# Lecture notes: redesigning an antibody Fv against a DUF3011 domain

The target is a DUF3011 domain-containing protein from Ahniella. Its binding site sets a mixed chemical problem: acidic side chains lie close to aromatic ones, with arginines nearby, so a binder must satisfy charge without wasting nonpolar surface. The binder is an antibody Fv, whose heavy-chain and light-chain loops share the work. Every structure and outcome below was computed, and none has been tested at the bench.

Target sequence: MIRCESRENRQVRCPANVGRGEVEIVTQLSKSPCIEGSSYDYDQQSIWVSNGCRADFRVIAYVQAQLVRCESKEQRRRECPVQGRSIRFSRQLSKTACIENQTWGINRFGVWVDRGCRAEFEVR

Starting Fv, heavy-chain then light-chain: VH: QVQLVQSGAEVKKPGSSVKVSCKASGGIFKNYAFSWVRQAPGQGLEWMGGIDLLYGTTNYAQKFQGRVTITADESTSTAYMELSSLRSEDTAVYYCARRRAWSPGGKVIWGQGTMVTVSS VL: DIQMTQSPSTLSASVGDRVTITCRASRDISNELAWYQQKPGKAPKLLIYLASRLKSGVPSRFSGSGSGTEFTLTISSLQPDDFATYYCQQRFSYPSYTFGGGTKVEIK

Folding the sequences together gives this model.
């Protein structure tokens, strides 16, 4: 739990390990409203408050997963080994579309990509 | 709350295109990913595609691949969705939705919706 | 695409009732499921993310549970403001983040 308090309407930045997570208010301490994107906001490393917002915040941690980048270069198939694990397509890195079972997929050896698909996968 | 304000309702003829805007206020625009979701009258929600501004990528649902183009303009903090070759079945309310790019399962906020009517 | 099957499609309930809505995914989506409330003419509103995380400002009578393929939204004591349509959405499978068909909660 992280307390962050704007005094005299000044912006105050409070360090926070947000990482891939989110921030939620636990308790608003001020009469002035705490409004996400206005009188408070956050990035991956900090929470900041302004306009008299004072609150206790909680970081909602994202469960850590191993990230695997798998990239088809020059339109060629690439196999990226990941043994015996739960694999989730996390995000597309290429301009070329990544289409399940056409340009990427999961097999017993891990993940594969093809035809210019470049992507990041979460392994748990 | 952060607000997403969408462009006004549109009436379009079959075969034309529509471009809907979604202006974001609050936050750091480059930290977000935007999605477009539509809802035909009396029907459920249908995800169309999105743009990840932090990583500079776009993605589209297979159904809309080739007809939808999603873009963004950082200088105006505005995301756009253009749907081409309109048909009567494209009549729907079109919503934009926003999340932080690093948090794919995280919090989402929605625009107010834009009604697009496709009729002769 | 991952199919999301939501049930029931409609339910009638009285103020004070405990309401349970279920959502089933066609494959394991871990905890990557969101619940939304939508009132007529309005945009959806996020209630719950990551299956069980209540968004700030949402009343504590709402709760979510489940993982894998089976998920529930529970309203512990239905209030007048809760008559709406509820949707689940999987946030697991790129590129299509599919929704359930919806559950309309109506006054009995």
């Amino acid at each position: 739990m992280i307390r962050c308090e704007s005094r005299e309407n000044r912006q105050v930045r409070c360090p926070a390990n947000v990482g891939r997570g989110e921030v939620e208010i636990v308790t608003q301490l001020s009469k002035s409203p705490c409004i996400e994107g206005s009188s408070y906001d956050y990035d991956q490393q900090s929470i900041w408050v302004s306009n008299g917002c004072r609150a206790d915040f909680r970081v909602i941690a994202y469960v850590q997963a191993q990230l695997v980048r798998c990239e088809s270069k020059e339109q060629r198939r690439r196999e990226c080994p990941v043994q015996g694990r739960s694999i989730r397509f996390s995000r597309q890195l290429s301009k070329t579309a990544c289409i399940e079972n056409q340009t990427w997929g999961i097999n017993r050896f891990g993940v594969w990509v093809d035809r210019g698909c470049r992507a990041e996968f979460e392994v748990r | 709350q952060v607000q997403l304000v969408q462009s006004g309702a549109e009436v379009k003829k079959p075969g034309s295109s529509v471009k809907v805007s979604c202006k974001a206020s609050g936050g750091i625009f480059k930290n977000y990913a935007f999605s477009w979701v539509r809802q035909a009258p009396g029907q459920g929600l249908e995800w169309m595609g999105g743009i990840d501004l932090l990583y500079g990528t776009t993605n589209y649902a297979q159904k809309f691949q080739g007809r939808v183009t999603i873009t963004a303009d950082e200088s105006t903090s505005t995301a756009y969705m253009e749907l081409s070759s309109l048909r009567s079945e494209d009549t729907a309310v079109y919503y934009c939705a926003r999340r932080r790019a690093w948090s794919p399962g995280g919090k989402v906020i929605w625009g107010q919706g834009t009604m697009v009517t496709v009729s002769s | 695409d991952i199919q999301m099957t939501q049930s029931p499609s409609t339910l009638s309930a009285s103020v004070g009732d405990r309401v349970t809505i279920t959502c089933r995914a066609s494959r394991d989506i871990s905890n990557e499921l969101a619940w939304y409330q939508q009132k007529p003419g309005k945009a959806p509103k996020l209630l719950i993310y990551l299956a069980s995380r209540l968004k700030s400002g949402v009343p504590s009578r709402f709760s979510g549970s489940g993982s894998g393929t089976e998920f529930t939204l529970t309203i512990s004591s239905l209030q007048p403001d809760d008559f709406a349509t509820y949707y689940c959405q999987q946030r697991f499978s790129y590129p299509s983040y599919t929704f359930g068909g919806g559950t309309k909660v109506e006054i009995k």

Numbering is sequential along each chain, not a standard antibody scheme. In the starting model, heavy-chain Arg100 and Lys107, both in the third loop, paired with target acids including Glu36, while heavy-chain Trp102 packed against target Tyr42. On the light-chain side, Glu32 met target Tyr62 and Arg124. Each variant below was built on the parent sequence, meaning the best design so far.

1. Here heavy-chain Gly27→Tyr and Ile28→Leu, with light-chain Ser30→Thr and Ser56→Asn, kept predicted binding about steady, and the parent sequence stayed. Gly27 had shared a backbone hydrogen bond with target Gly37; Tyr27 instead bonded to Ser38 and Ser50 and packed on Asp41. Leu28 exchanged Trp48 for Asp41 and Tyr42. Light-chain Thr30 lost the bond to Arg124, and Asn56 still met Glu24. The new contacts may have offset the lost ones.

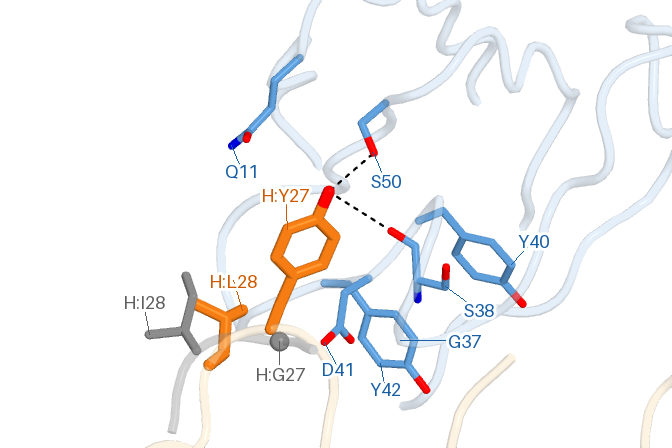
Close-up of heavy-chain Gly27→Tyr and Ile28→Leu near target Gly37, Asp41 and Tyr42, with the old side chain gray, the new one orange and target residues blue. Throughout, dashed lines are the polar contacts of just the one model drawn; only those that persist from model to model count as bonds in the text.

2. What light-chain Tyr49→Trp and Phe92→Glu did, basically, was leave predicted binding much as it was, so the parent sequence was kept. Trp49 still packed on target Glu22 and gained Ile60, but lost the hydrogen bond to Glu24. Glu92 held no steady contact where Phe92 had packed on Arg88. The pose also shifted. Tryptophan's larger nonpolar surface may have compensated for the missing bond.

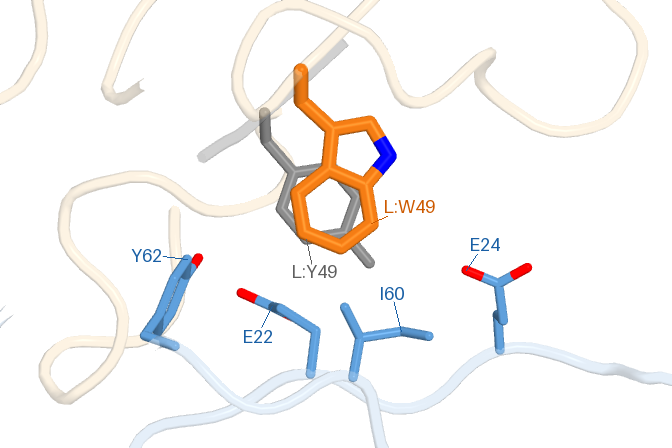
Close-up of light-chain Tyr49→Trp beside target Glu22, Glu24, Ile60 and Tyr62.

3. Engineered into the parent sequence, heavy-chain Ser103→Lys and light-chain Arg53→Tyr together loosened predicted binding severely, and neither was carried forward. Ser103 had hydrogen-bonded to target Glu22, whereas Lys103 made only faint contact there. Nearby, heavy-chain Trp102 lost its packing on Arg20 and its bond to the Gly21 backbone. Light-chain Tyr53 still packed on Ile60. Lysine's bulk may have fitted poorly, despite a charge that should suit Glu22.

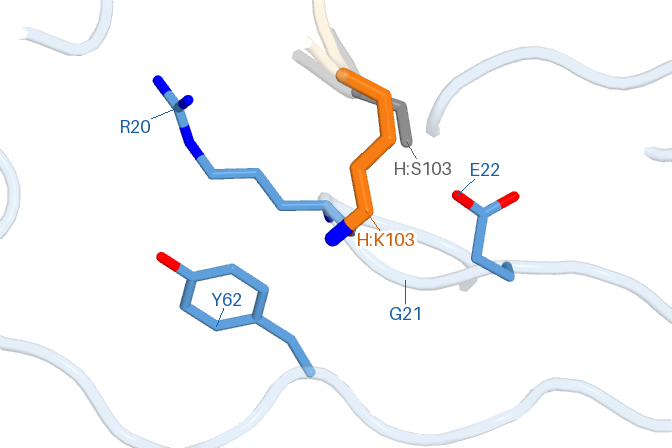
Close-up of heavy-chain Ser103→Lys beside target Arg20, Gly21, Glu22 and Tyr62.

4. Scoring of heavy-chain Ile28→Asn and Gly106→His, with light-chain Arg91→Leu and Ser93→Met, placed the variant far below the parent sequence in predicted binding, and the parent stayed. Ile28 had packed on target Trp48; Asn28 found no steady partner. His106 grazed Glu22 much as Gly106 had, and the two light-chain swaps lost only faint contacts. The pose shifted, and heavy-chain Lys107 lost its backbone bond to Glu22. A polar side chain probably suits the Trp48 surface less well, though four swaps share the result.

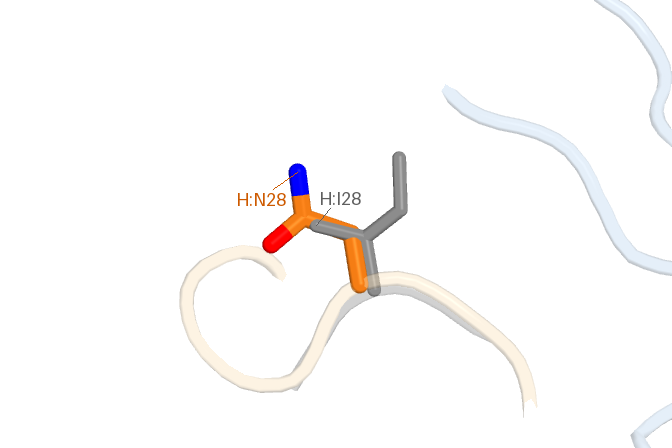
Close-up of heavy-chain Ile28→Asn, with the old binder laid onto the new pose and no target residue close enough to be drawn.

5. Here heavy-chain Arg100→Ser and light-chain Tyr49→Trp held predicted binding roughly level, leaving the parent sequence in place. Arg100 had formed salt bridges with target Glu22, Glu36 and Asp41; Ser100 merely grazed Glu22 and Tyr42. Heavy-chain Lys107 also lost its salt bridge with Glu24. Trp49, however, kept the contacts with Glu22 and Glu24 and added Ile60. That extra nonpolar packing may have balanced the lost charge pairing.

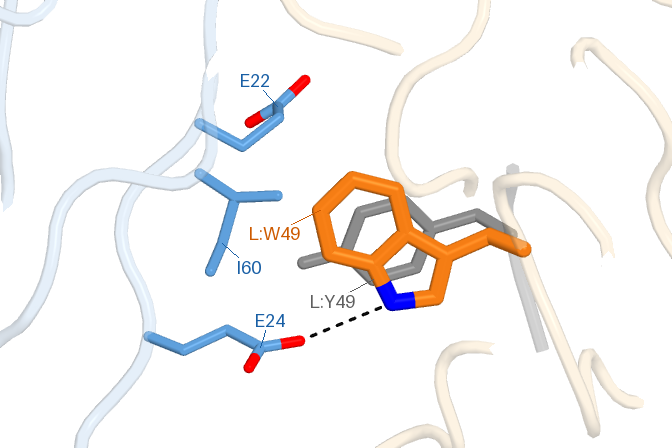
Close-up of light-chain Tyr49→Trp beside target Glu22, Glu24 and Ile60.

6. What heavy-chain Gly27→Ile and Arg100→Asn, plus light-chain Arg53→Trp, did, basically, was leave predicted binding about unchanged; the parent sequence stayed. Ile27 packed on target Asp41 in place of the backbone bond to Gly37. Asn100 gave up the salt bridges but kept hydrogen bonds to Glu22 and Tyr42. Trp53 held Ile60 and added Arg58. Asparagine's polarity may have preserved enough of arginine's role.

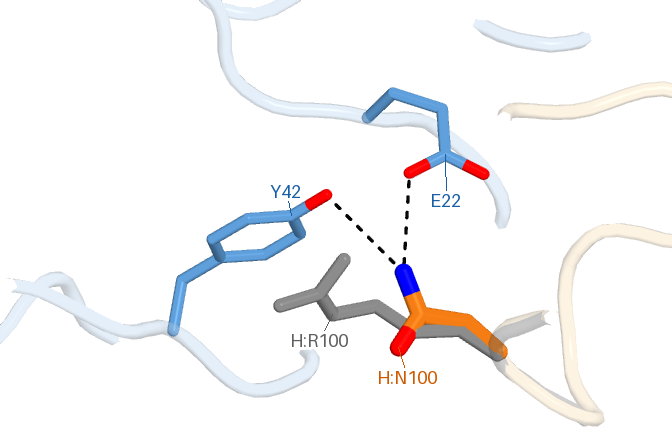
Close-up of heavy-chain Arg100→Asn near target Glu22 and Tyr42, with the old binder laid onto the new pose.

7. Engineered into the parent sequence, heavy-chain Tyr55→Thr and Lys107→Asn, with light-chain Arg53→Met and Ser56→Thr, weakened predicted binding, and the parent was retained. Lys107 had made salt bridges with target Glu24 and Glu36; Asn107 kept only its backbone bond to Glu22. Thr55 lost Tyr55's contacts with Arg91, Met53 barely met Ile60, and Thr56 still bonded to Glu24. The pose shifted too. Asparagine carries no charge to answer the acids, a likely part of the loss.

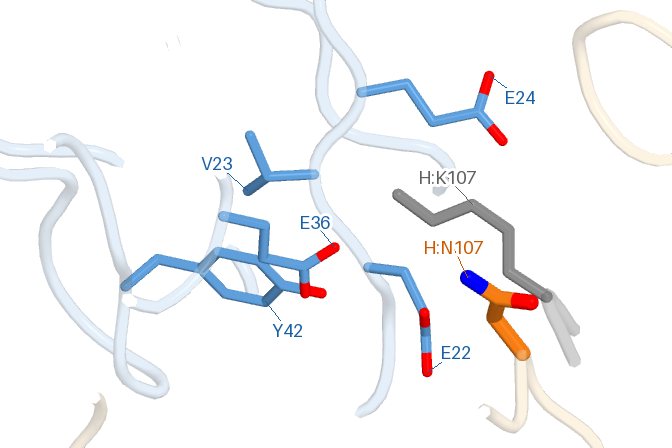
Close-up of heavy-chain Lys107→Asn beside target Glu22, Val23, Glu24, Glu36 and Tyr42.

8. Scoring of heavy-chain Tyr32→Gly, Tyr55→Trp and Lys107→Leu, with light-chain Arg27→Ile, placed the variant far below the parent sequence in predicted binding, so the parent stayed. In the parent, Lys107 paired with target Glu24 and Glu36, Tyr55 met Arg91, and light-chain Arg27 paired with Glu100. The variant's predicted placement was too uncertain to read new contacts from. Removing two positive charges that faced acids plausibly hurt, but the swaps cannot be separated.

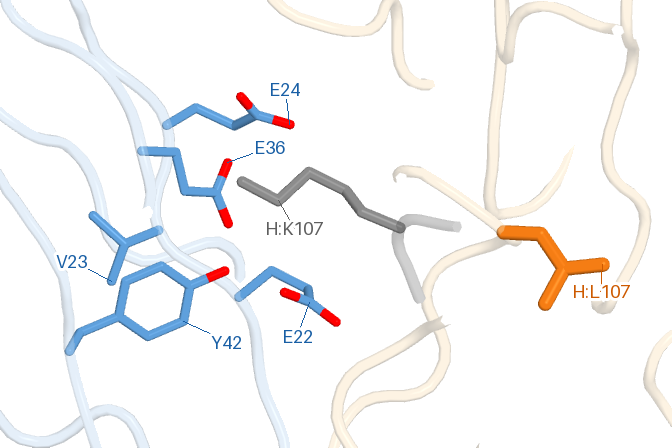
Close-up of heavy-chain Lys107→Leu near target Glu22, Glu24 and Glu36, with the variant laid onto the earlier design's pose.

9. Here heavy-chain Thr57→Asn and light-chain Glu32→Leu raised predicted binding, and the pair became the new parent sequence. Glu32 had bonded to target Tyr62 and paired with Arg124; Leu32 packed on Tyr62 instead. Asn57 packed on Pro81, where Thr57 had only grazed Gln92 and Ser94. The pose shifted, moving heavy-chain Tyr55 from Arg91 to Gln83. Leucine's nonpolar side chain may suit the Tyr62 ring, though neither swap was isolated.

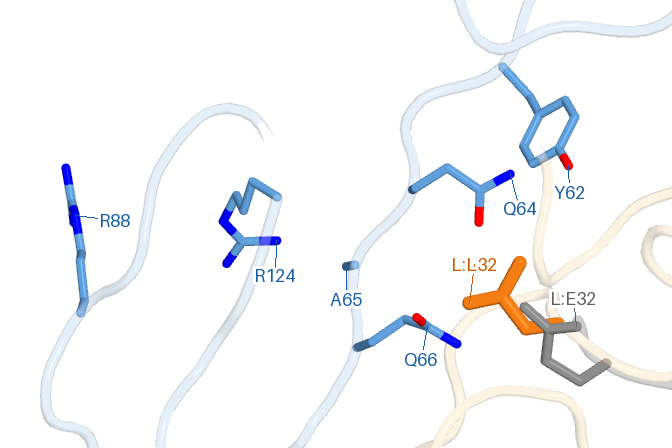
Close-up of light-chain Glu32→Leu near target Tyr62, Gln66, Arg88 and Arg124.

10. What heavy-chain Asn57→Ile and Gly105→Thr, with light-chain Phe92→Asn, did, basically, was reduce predicted binding, and the parent sequence stayed. In the new parent, Phe92 packed on target Ala65, Gln66 and Leu67 and shared a backbone bond with Leu67; Asn92 turned to Arg88. Ile57 lost Pro81, while Thr105 packed on Tyr62 in place of a backbone bond. The pose shifted again. Polar asparagine is probably a poorer match for the nonpolar surface at Ala65 and Leu67.

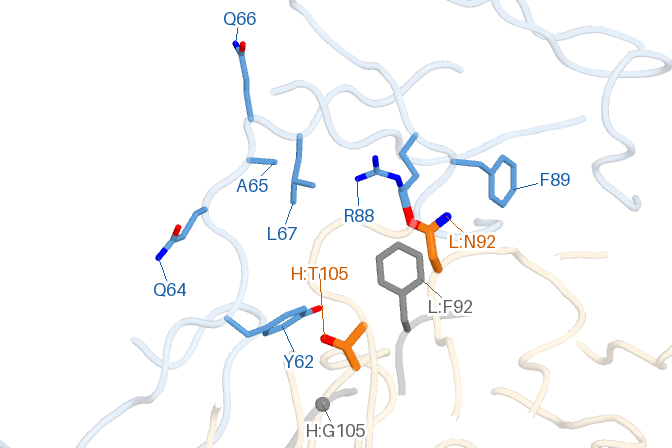
Close-up of light-chain Phe92→Asn and heavy-chain Gly105→Thr near target Tyr62, Ala65, Leu67 and Arg88.

11. Engineered into the parent sequence, heavy-chain Asn31→Phe, Asp52→Asn, Arg100→Tyr and Gly106→Ala tightened predicted binding, and all four were carried forward. Phe31 packed on target Asp43 and Trp48, where Asn31 had only grazed Asp43. Tyr100 replaced arginine's salt bridges with hydrogen bonds to Glu36 and Asp41 and still packed on Tyr42. Ala106 kept its backbone bond to Tyr62 and added one to Glu22. Position 52 had no steady contact either way. The added aromatic surface may have helped against Trp48 and Tyr42.

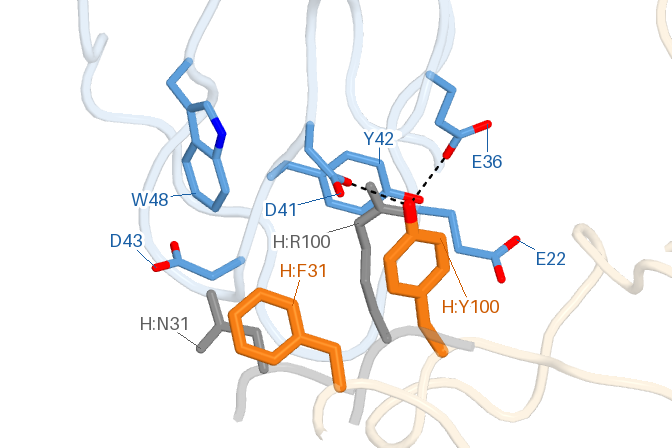
Close-up of heavy-chain Arg100→Tyr and Asn31→Phe near target Glu36, Asp41, Tyr42 and Trp48.

12. Scoring of heavy-chain Tyr100→Arg and light-chain Tyr94→Glu placed the variant below the parent sequence in predicted binding, and the parent was kept. Arg100 regained salt bridges with target Glu36 and Asp41 and still packed on Tyr42. Glu94 kept Val68 but lost the backbone bonds shared with Leu67 and Arg69. Heavy-chain Phe31 also lost Trp48. The restored charge pairing apparently did not cover these losses.

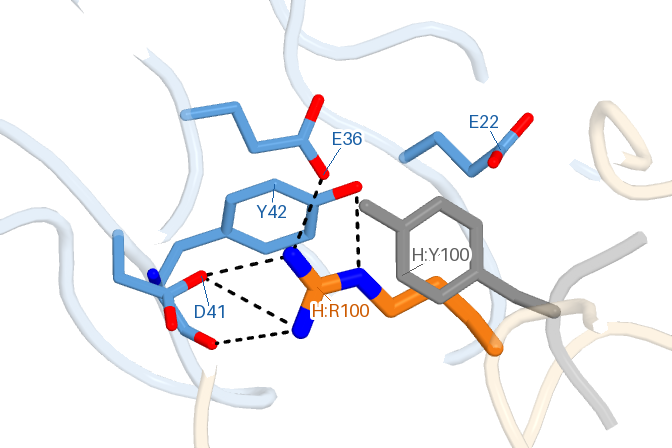
Close-up of heavy-chain Tyr100→Arg beside target Glu22, Glu36, Asp41 and Tyr42.

13. Here heavy-chain Trp102→Thr and Lys107→Met lowered predicted binding drastically, so the parent sequence stayed. Trp102 had packed across target Arg20, Tyr42, Asp43 and Gln44, and Lys107 had formed a salt bridge with Glu36. No trustworthy placement emerged for the variant, so its contacts cannot be compared. Losing a large aromatic surface and a positive charge together is a plausible cause.

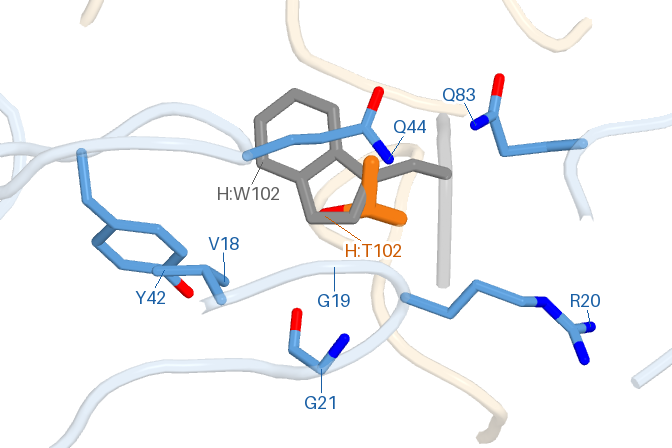
Close-up of heavy-chain Trp102→Thr near target Arg20, Gly21, Tyr42 and Gln44, with the variant laid onto the earlier design's pose.

14. What heavy-chain Tyr100→Arg and Ala106→Gly, with light-chain Phe92→Tyr, did, basically, was weaken predicted binding, and the parent sequence remained. Arg100 again paired with target Glu36 and Asp41. Gly106 lost the backbone bonds to Glu22 and Tyr62, while Tyr92 kept phenylalanine's contacts and added Ala65. Farther off, heavy-chain Asn57 lost Pro81. The missing backbone bonds may have outweighed the regained charge pairs.

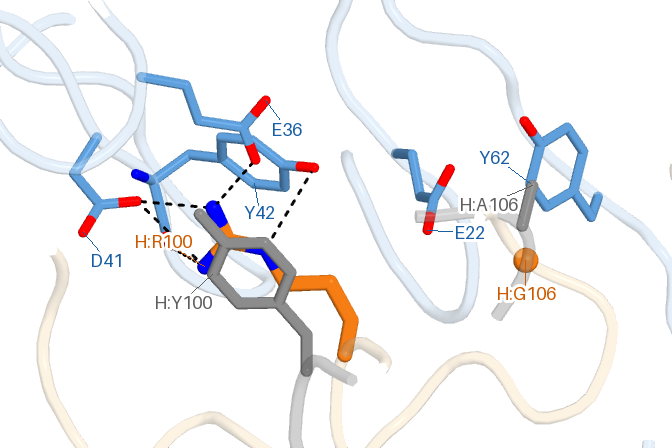
Close-up of heavy-chain Tyr100→Arg and Ala106→Gly near target Glu22, Glu36, Asp41 and Tyr62.

15. Engineered into the parent sequence, heavy-chain Leu53→Ala and Val108→Ile, with light-chain Ser30→Lys, improved predicted binding, and together they formed the new parent. Lys30 packed on target Gln64, which Ser30 had barely reached. Positions 53 and 108 had no steady contact before or after. Heavy-chain Trp102 gained a backbone bond to Arg20, though Tyr55 lost its bond to Gln83. Lysine's greater length may explain the new packing.

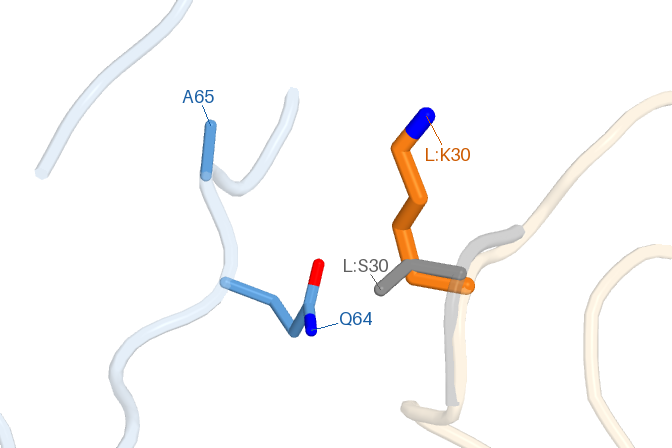
Close-up of light-chain Ser30→Lys beside target Gln64 and Ala65.

16. Scoring of heavy-chain Gly27→Asp and light-chain Leu32→Met placed the variant far below the parent sequence in predicted binding, and neither swap was kept. Asp27 lost the backbone bond shared with target Gly37. Met32 still packed on Tyr62 but exchanged Gln66 for Val63. Heavy-chain Ile28 lost Trp48, and Tyr55 lost Pro81 and Gln83. A negative charge beside Gly37, next to acidic Glu36, was probably unfavorable.

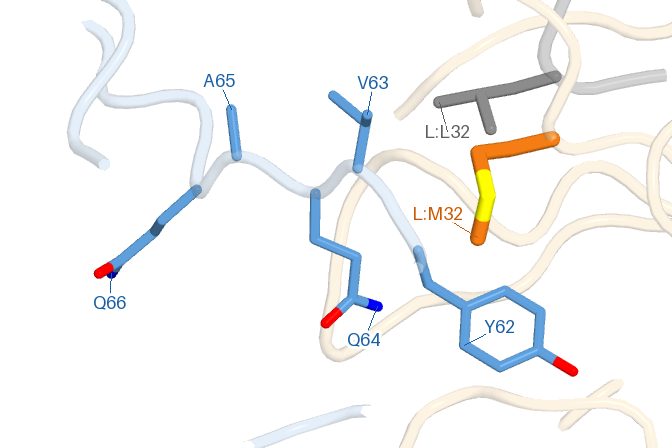
Close-up of light-chain Leu32→Met near target Tyr62, Val63 and Gln66.

The overall best was therefore the parent sequence formed with light-chain Ser30→Lys, predicted to bind far better than the start. It carried heavy-chain Asn31→Phe, Asp52→Asn, Leu53→Ala, Thr57→Asn, Arg100→Tyr, Gly106→Ala and Val108→Ile, and light-chain Ser30→Lys and Glu32→Leu.

Final Fv, heavy-chain then light-chain: VH: QVQLVQSGAEVKKPGSSVKVSCKASGGIFKFYAFSWVRQAPGQGLEWMGGINALYGNTNYAQKFQGRVTITADESTSTAYMELSSLRSEDTAVYYCARRYAWSPGAKIIWGQGTMVTVSS VL: DIQMTQSPSTLSASVGDRVTITCRASRDIKNLLAWYQQKPGKAPKLLIYLASRLKSGVPSRFSGSGSGTEFTLTISSLQPDDFATYYCQQRFSYPSYTFGGGTKVEIK

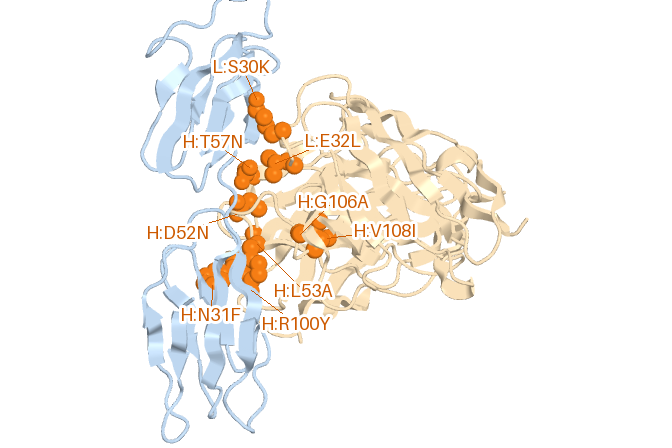
The whole final complex, with the target pale blue, the binder pale orange and the side chains that differ from the start shown as orange spheres.

What does this target want from a binder? The predictions favor a third heavy-chain loop that meets acids and aromatics together. Lysine at 107 answers Glu22 and Glu36, and the variants replacing it with asparagine, leucine or methionine all fell, though always with other swaps. A broad aromatic at 102 covers Arg20 and Tyr42; threonine was its only tested replacement. At 100, tyrosine looks best in the final pose, but serine and asparagine were tolerated earlier, so a salt bridge there seems dispensable. Small residues look safer at 103 and 106, with alanine favored at 106.

In the first heavy-chain loop, the predictions favor nonpolar side chains facing Trp48: phenylalanine at 31, and isoleucine or leucine at 28. At 27, glycine, tyrosine and isoleucine all held up; aspartate is best avoided. Tyrosine at 55 and asparagine at 57 suit the area around Pro81.

On the light chain, leucine at 32 suits Tyr62, lysine at 30 reaches Gln64, and phenylalanine at 92 covers Gln66 and Leu67. Tyrosine at 94 adds backbone bonds to Leu67 and Arg69. Polar or acidic replacements at 92 and 94 look risky in the final pose. Because no swap was ever tested alone, these are leanings to test, not rules.